Engineer: The target is a bacterial ribosomal-protein-serine acetyltransferase, with this sequence: MSDCTSWLNSRSQMWSEGIEYDFVIFDTKDYAFLGGCAIDQINRKHNFANLGYWVRSSRAGQGIATAAVRLISRFGLETLGFTRLEIVAAVQNKASQRVAEKVGAIREGVHRNRHVVSDKIYDAVIFSLIPQDLQE

The starting design is an 86-residue minibinder: MKFYFINGDNVFLSEDDRLRKLTSKEIQKEFKKGAKKMLKTVEDNAEEIVEESKKHFKNFKFSVEEFKESDREFIEKVKNGELDVD

Here is the predicted structure of the unmutated complex.
Amino acid sequence: MSDCTSWLNSRSQMWSEGIEYDFVIFDTKDYAFLGGCAIDQINRKHNFANLGYWVRSSRAGQGIATAAVRLISRFGLETLGFTRLEIVAAVQNKASQRVAEKVGAIREGVHRNRHVVSDKIYDAVIFSLIPQDLQE
Amino acid sequence: MKFYFINGDNVFLSEDDRLRKLTSKEIQKEFKKGAKKMLKTVEDNAEEIVEESKKHFKNFKFSVEEFKESDREFIEKVKNGELDVD
């Protein structure tokens, strides 16, 4: 099987099977690549999922992450029907925490050794969004 | 600022605080003149997209070459009108 065909089928299959909803984000004006986001680590029994996001460092500080997270969180809660989305941000990652705060996510606490990135272990702040938080 | 959120053939446009999924006809219309630009953007940034996706999405296990080829196939479908054969 072609690895290229396998990648394309895998992304479509994960979407259609509800395993993961991941996106690459582009500006509509010039097709500039901006970052990515996903609803993943889905718990179907308890109907909640993780919300992950990143923006290119060259595009940081422009409000892109906040705008994207507002869009994907509404999608996850309204369209996909999750009752809770979690944002997990290393305690050192103040930018991610600020995005979570700006979108109205509720800080629930710090979990020890919660986040592993590139083989490094971090304590992480847990934020949540629930459907009531979409009131605007 | 308006965004495309893209997962393979699933293309969403940001509208009024929501993501709206585009139909195949809308995708073809939206990208008819922009397909070359989209392909170039993906090619120029493929390594960054793959590396960052691996960090954030646990099931992502693709080489840069495979990712570029996948996106070429998508863009060719858009150019050729093959994305939705209702």
């Amino acid at each position: 099987m072609s690895d290229c065909t396998s990648w394309l089928n895998s992304r479509s299959q994960m979407w259609s099977e509800g395993i993961e909803y991941d996106f690459v984000i582009f500006d509509t004006k010039d097709y500039a690549f901006l970052g990515g986001c996903a609803i993943d680590q889905i718990n179907r029994k308890h109907n909640f999922a993780n919300l992950g996001y990143w923006v290119r460092s060259s595009r940081a500080g422009q409000g892109i992450a906040t705008a994207a997270v507002r869009l994907i969180s509404r999608f996850g809660l309204e369209t996909l029907g999750f009752t809770r989305l979690e944002i997990v941000a290393a305690v050192q990652n103040k930018a991610s925490q600020r995005v979570a705060e700006k979108v109205g996510a509720i800080r629930e606490g710090v979990h020890r050794n919660r986040h592993v990135v590139s083989d490094k272990i971090y304590d992480a702040v847990i934020f949540s969004l629930i459907p009531q938080d979409l009131q605007e | 600022m308006k965004f495309y959120f893209i997962n393979g053939d699933n293309v969403f446009l940001s509208e009024d605080d929501r993501l709206r999924k585009l139909t195949s006809k809308e995708i073809q219309k939206e990208f008819k003149k922009g397909a070359k630009k989209m392909l170039k953007t993906v090619e120029d940034n493929a390594e960054e997209i793959v590396e960052e996706s691996k960090k954030h999405f646990k099931n992502f296990k693709f080489s840069v070459e495979e990712f570029k080829e996948s996106d070429r196939e998508f863009i060719e479908k858009v150019k050729n009108g093959e994305l939705d054969v209702d």

How does it sit?

Analyst: Every structure and outcome here is a computed prediction, with no binding measured. The binder's first strand pairs with the target's strand through backbone hydrogen bonds to Val24, Phe26 and Thr28. Binder Phe3, Phe5, Phe12 and Leu19 cover a hydrophobic patch that includes target Phe23, Ile25, Leu71 and Phe75. The binder's first helix runs past target Tyr31, Phe33, Arg56 and Trp54, and its second lies by target Trp7.

Engineer: With that as the baseline, the first step makes two binder mutations, p.Gly34Asn and p.Phe62Lys. What happens?

Analyst: Gly34, in the first helix, grazes target Tyr31, and loop residue Phe62 rests on target Trp7. The pair underperforms in silico. Asn34 hydrogen-bonds to Tyr31, while Lys62 finds no stable partner. Losing an aromatic ring may cost something, but either mutation could be responsible.

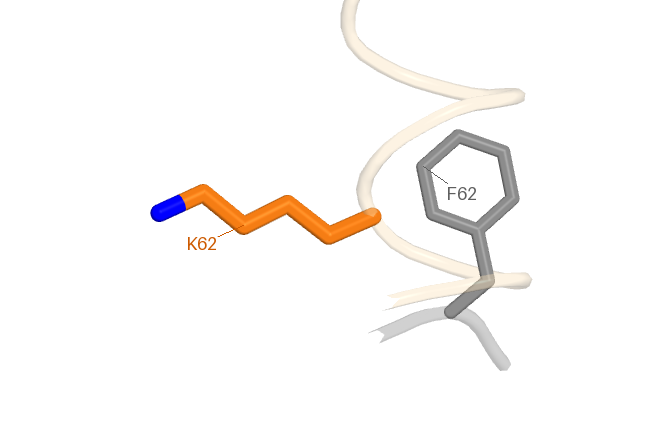
Binder p.Phe62Lys, with the old binder overlaid on the new pose and no target residue near enough to draw; close-ups show old side chains in gray, new ones in orange and target residues in blue. Dashes in these pictures mark polar contacts in a single prediction; the description keeps to bonds found in a majority of the models.

Engineer: What about p.Tyr4Phe with p.Leu19Phe?

Analyst: Tyr4, on the pairing strand, touches target Phe26, Thr28 and Tyr31. Leu19, on the third strand, touches target Leu71 and Phe75. In silico, this step underperforms. Phe4 keeps the same partners, and Phe19 adds target Phe23 and Ile72, while binder Phe31 loses target Tyr31. The larger ring may crowd the patch, though the missing hydroxyl could also matter.

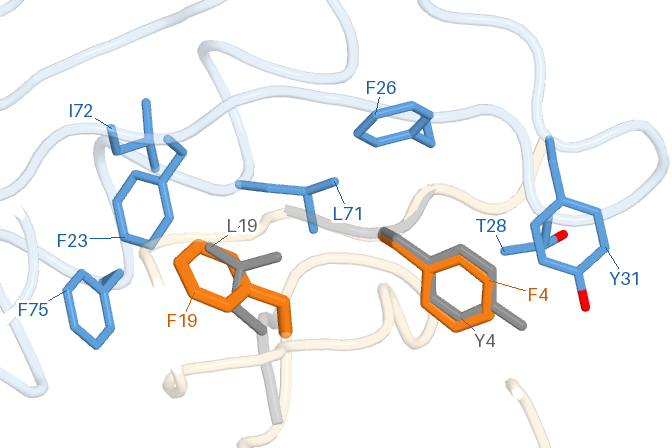
Binder p.Tyr4Phe and p.Leu19Phe among target Phe23, Phe26, Tyr31, Leu71 and Phe75.

Engineer: And p.His56Phe with p.Glu66Ser?

Analyst: His56 ends the first helix against target Trp54, and Glu66, in the second helix, brushes target Trp7. The variant underperforms the baseline in silico. Phe56 reaches target Tyr53 as well as Trp54, Ser66 holds no contact, and the pose shifts. That movement may outweigh the extra packing.

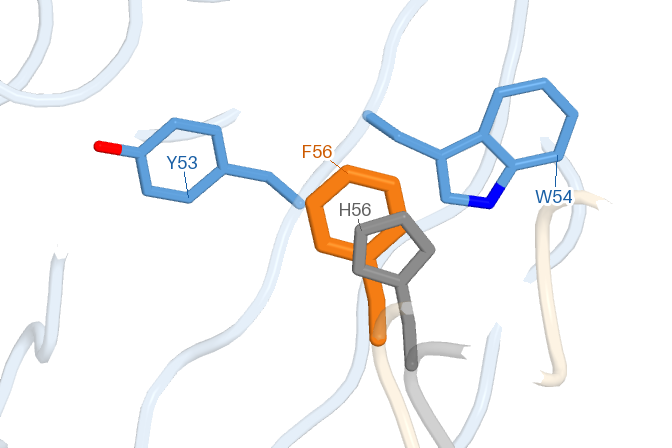
Binder p.His56Phe beside target Tyr53 and Trp54.

Engineer: Suppose it is p.His56Trp with p.Glu69Val.

Analyst: Again His56 starts on target Trp54, while Glu69, in the second helix, touches target Cys4. This combination holds level in silico. Trp56 keeps Trp54 and adds target Val117, whereas Val69 loses contact. A large ring seems tolerable here, unless the two effects cancel.

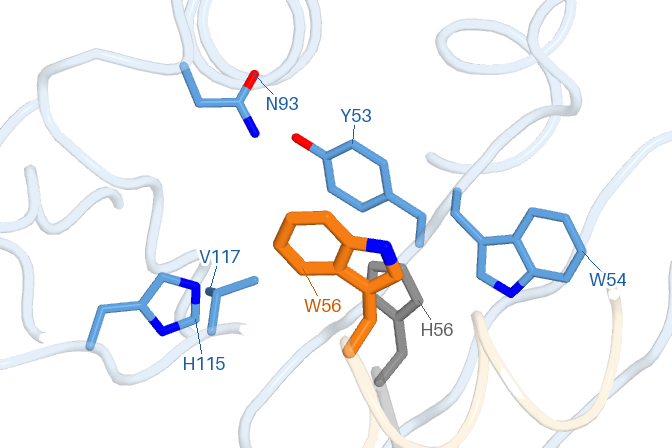
Binder p.His56Trp with target Tyr53, Trp54, His115 and Val117.

Engineer: What does p.Glu48Trp do alone?

Analyst: Glu48, in the first helix, lies against target Phe33 and forms a salt bridge with target Arg56. The mutation underperforms in silico. Trp48 touches both residues but has no charge to pair with the arginine, which probably explains the drop.

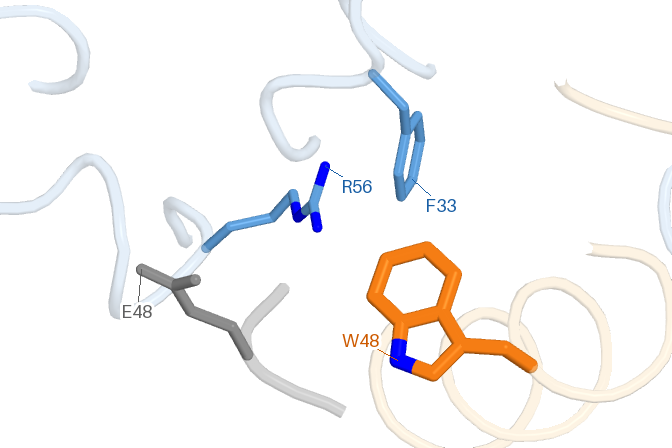
Binder p.Glu48Trp near target Phe33 and Arg56, with the old binder overlaid on the new pose.

Engineer: How about p.Asp9Glu with p.Asn10Ala?

Analyst: Asp9 sits in a loop without a stable target partner, and Asn10 opens the second strand against target Trp15. Together the mutations underperform in silico. Neither new residue holds a contact, and binder Asn7 loses a hydrogen bond to target Asp22. The turn between the strands may be disturbed, since asparagine and aspartate often suit tight turns.

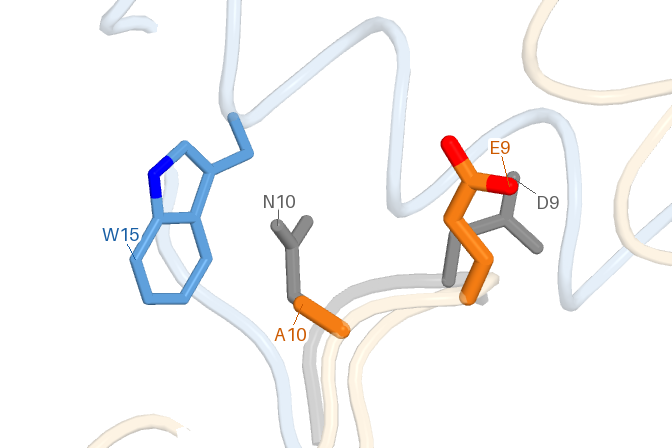
Binder p.Asp9Glu and p.Asn10Ala with target Trp15.

Engineer: And p.Phe62Tyr, at the ring that rests on target Trp7?

Analyst: It matches the baseline in silico. Tyr62 keeps Trp7 and hydrogen-bonds to target Ser10. That bond may only repay the cost of taking a hydroxyl away from water.

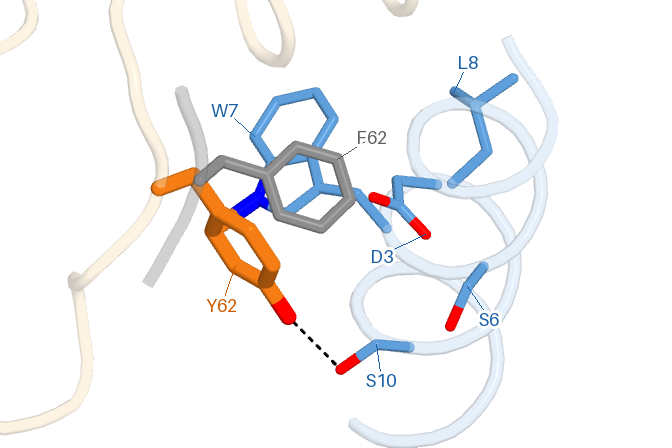
Binder p.Phe62Tyr near target Ser6, Trp7, Leu8 and Ser10.

Engineer: What if p.Lys2Arg accompanies p.Phe62Tyr?

Analyst: Lys2, on the first strand, touches target Thr28 and bonds to it through its backbone, while Phe62 starts on target Trp7. In silico, the result is about even. Arg2 repeats lysine's contacts, as suits a similarly long, positive side chain. Tyr62 bonds to target Ser10 but leaves Trp7, so that particular packing looks dispensable.

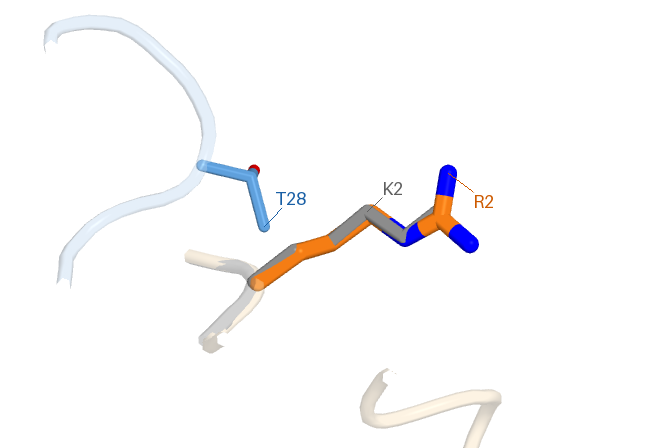
Binder p.Lys2Arg beside target Thr28.

Engineer: And p.Lys2Val with p.Glu48Trp?

Analyst: These replace the lysine at target Thr28 and the glutamate paired with target Arg56. The design underperforms in silico by a wide margin. Val2 keeps the Thr28 contacts, and Trp48 adds target Trp54 but lacks the salt bridge. Since p.Glu48Trp alone costs less, valine probably deepens the loss, though the contacts don't show why.

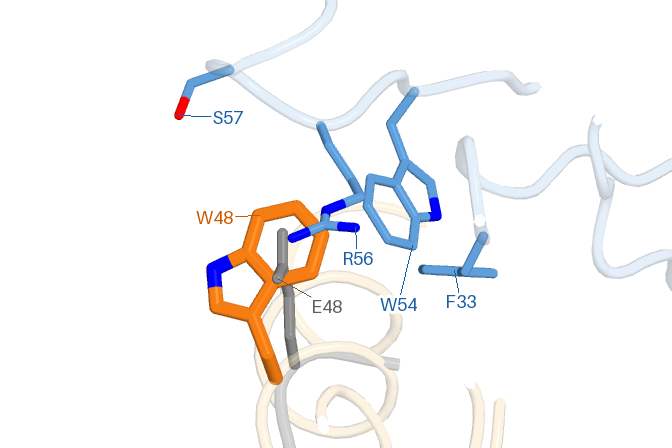
Binder p.Glu48Trp with target Phe33, Trp54, Arg56 and Ser57.

Engineer: What comes of p.Phe60Arg?

Analyst: Phe60 lies in the loop after the first helix, with no lasting target contact. The mutant outperforms in silico and becomes the baseline. Arg60 forms a salt bridge with target Glu20 and packs against target Asp22. A positive side chain plausibly suits these acidic neighbours better than an unengaged hydrophobic ring.

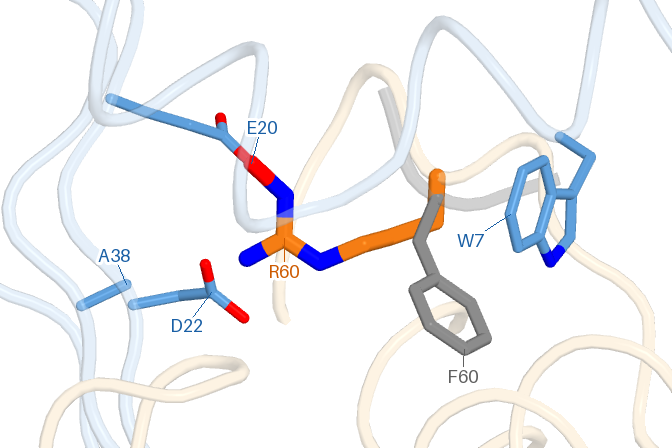
Binder p.Phe60Arg with target Trp7, Glu20, Asp22 and Ala38.

Engineer: On top of that, what do p.Thr41Asp and p.Ser53Ala do?

Analyst: Both are in the first helix. Thr41 touches target Phe26 and Phe33 and hydrogen-bonds to the backbone of target Tyr31, while Ser53 skims target Trp54. In silico, the pair outperforms the baseline, and both mutations carry forward with Arg60. Asp41 touches target Ala32, bonds to the Phe33 backbone and forms a salt bridge with target Arg56. Ala53, a good helix former, settles against Trp54. Both charge pairing and closer packing could help, and their shares can't be separated.

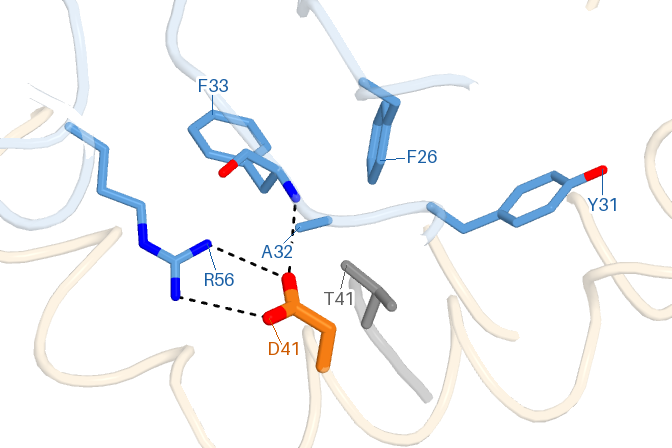
Binder p.Thr41Asp among target Phe26, Tyr31, Ala32, Phe33 and Arg56.

Engineer: How does p.Tyr4Phe fare with p.Asn10Arg?

Analyst: In this baseline, Tyr4 has its earlier contacts plus a hydrogen bond to target Tyr31, and Asn10 has no firm partner. The step underperforms in silico. Phe4 loses that bond, while Arg10 bonds to target Ser12 and Ser16 and lies on target Trp15. The lost hydroxyl or an altered turn may outweigh those gains.

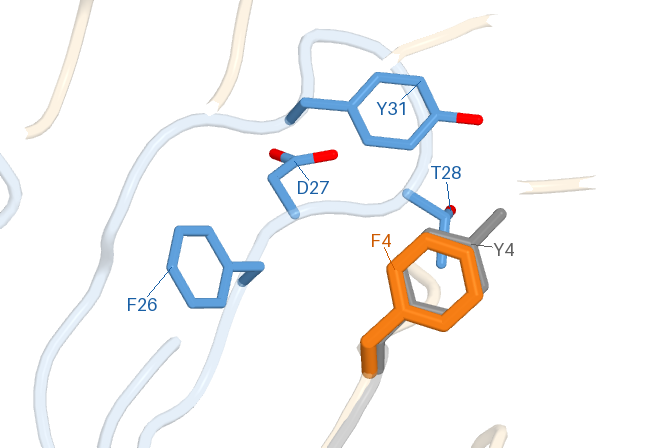
Binder p.Tyr4Phe beside target Phe26, Asp27, Thr28 and Tyr31.

Engineer: What about the reversion p.Arg60Phe?

Analyst: Arg60 now only grazes target Arg11 and Met14, without its earlier salt bridge. The reversion underperforms heavily in silico, and Phe60 has no stable contact. So arginine matters here, but the contacts don't explain how much. Attraction to the acidic region at a distance, or a better loop shape, might contribute.

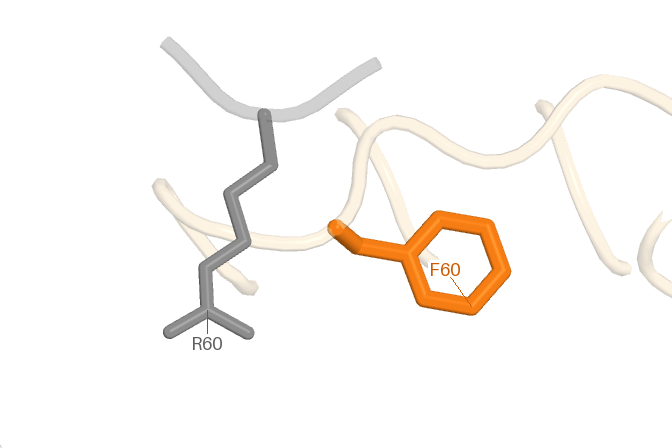
Binder p.Arg60Phe, with the old binder overlaid on the new pose and no target residue near enough to draw.

Engineer: And p.Tyr4Phe together with p.Arg60Phe?

Analyst: These replace the tyrosine bonded to target Tyr31 and the arginine near target Arg11 and Met14. In silico, this design falls far below the baseline. Phe4 loses the side-chain bond, and Phe60 reaches target Trp7. The reversion alone already causes a large drop, so the cost of Phe4 stays uncertain.

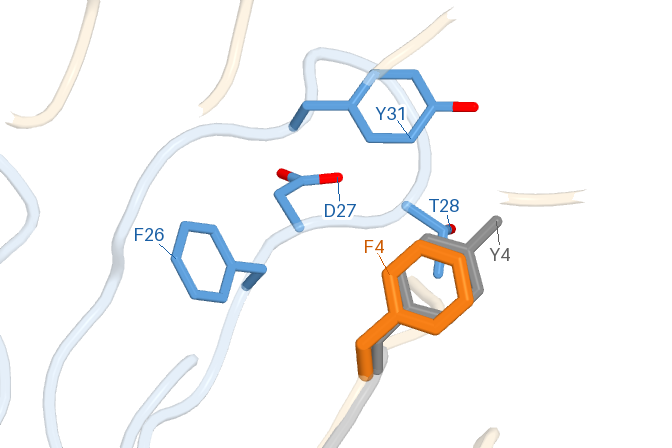
Binder p.Tyr4Phe with target Phe26, Asp27, Thr28 and Tyr31.

Engineer: What of p.Met38Lys?

Analyst: Met38, in the first helix, leans on target Phe26. The mutation makes little difference in silico and isn't kept. Lys38 touches Phe26 and target Tyr31, so its long hydrocarbon stem can apparently stand in for methionine.

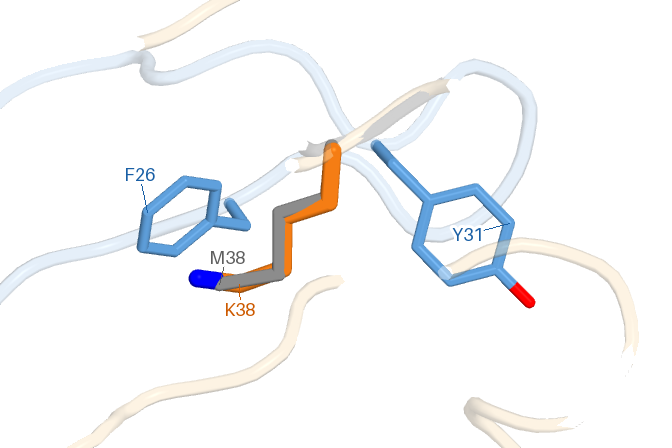
Binder p.Met38Lys beside target Phe26 and Tyr31.

Engineer: And p.Phe3Trp?

Analyst: Phe3, on the first strand, nestles among target Ile25, Leu34, Ile64, Ala67 and Leu71. Tryptophan there underperforms in silico. It adds target Asp27 and Ala68, but binder Met1 loses target Gly63 and Ile64. The bulkier ring may displace the end of the strand.

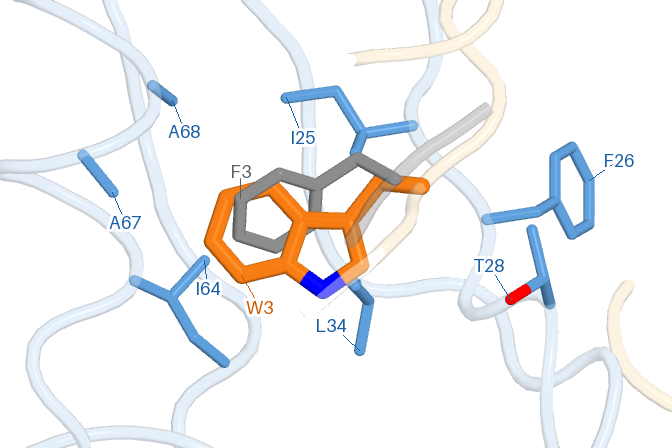
Binder p.Phe3Trp among target Ile25, Leu34, Ile64, Ala67 and Ala68.

Engineer: What does p.Glu73Tyr do?

Analyst: Glu73, in the second helix, sits near the like charge of target Asp3. The replacement underperforms in silico. Tyr73 removes that apparent repulsion and touches target Leu8, while binder Asn7 and Phe31 each lose a contact. The local chemistry doesn't explain the result.

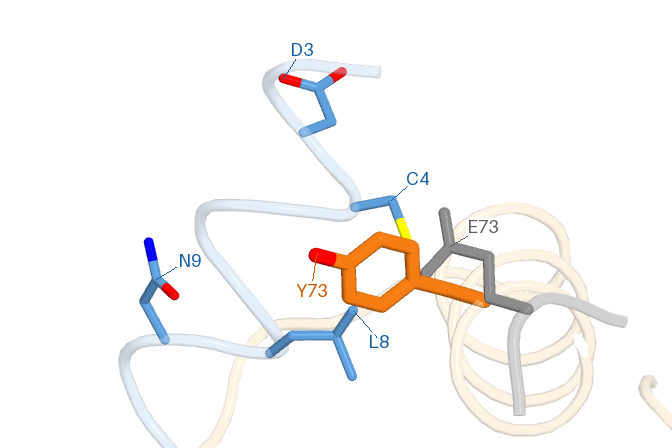
Binder p.Glu73Tyr near target Asp3, Cys4, Leu8 and Asn9.

Engineer: Which design is best overall?

Analyst: The one carrying p.Thr41Asp, p.Ser53Ala and p.Phe60Arg. It far outperforms the start in silico, and its interface is predicted with confidence. Its sequence is: MKFYFINGDNVFLSEDDRLRKLTSKEIQKEFKKGAKKMLKDVEDNAEEIVEEAKKHFKNRKFSVEEFKESDREFIEKVKNGELDVD

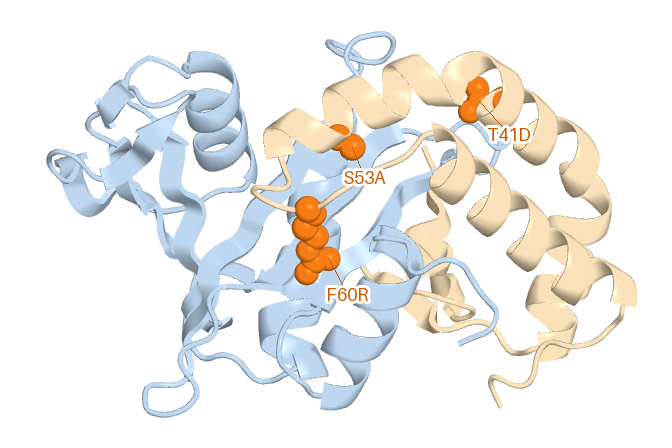
The final complex, with the target in pale blue, the binder in pale orange and side chains that differ from the start as orange spheres.

Engineer: So what does this target want from a binder?

Analyst: The predictions favor a strand paired along target Val24 to Thr28, with binder Phe3, Phe5, Phe12 and Leu19 covering the hydrophobic patch. They favor an acidic side chain near target Arg56, supplied first by binder Glu48 and later by Asp41. Small Ala53 against target Trp54 shares the gain with Asp41. Arginine over phenylalanine at binder position 60 is the best-supported choice, although its contacts vary.

In the binder, position 38 tolerates lysine and position 62 tyrosine. Tyr4 and Asn10 look worth keeping, though neither is changed alone. The predictions disfavor tryptophan at 3 or 48, tyrosine at 73 and probably valine at 2. Avoid adding bulk merely to touch more of the target, since larger rings repeatedly gain contacts without improving the prediction.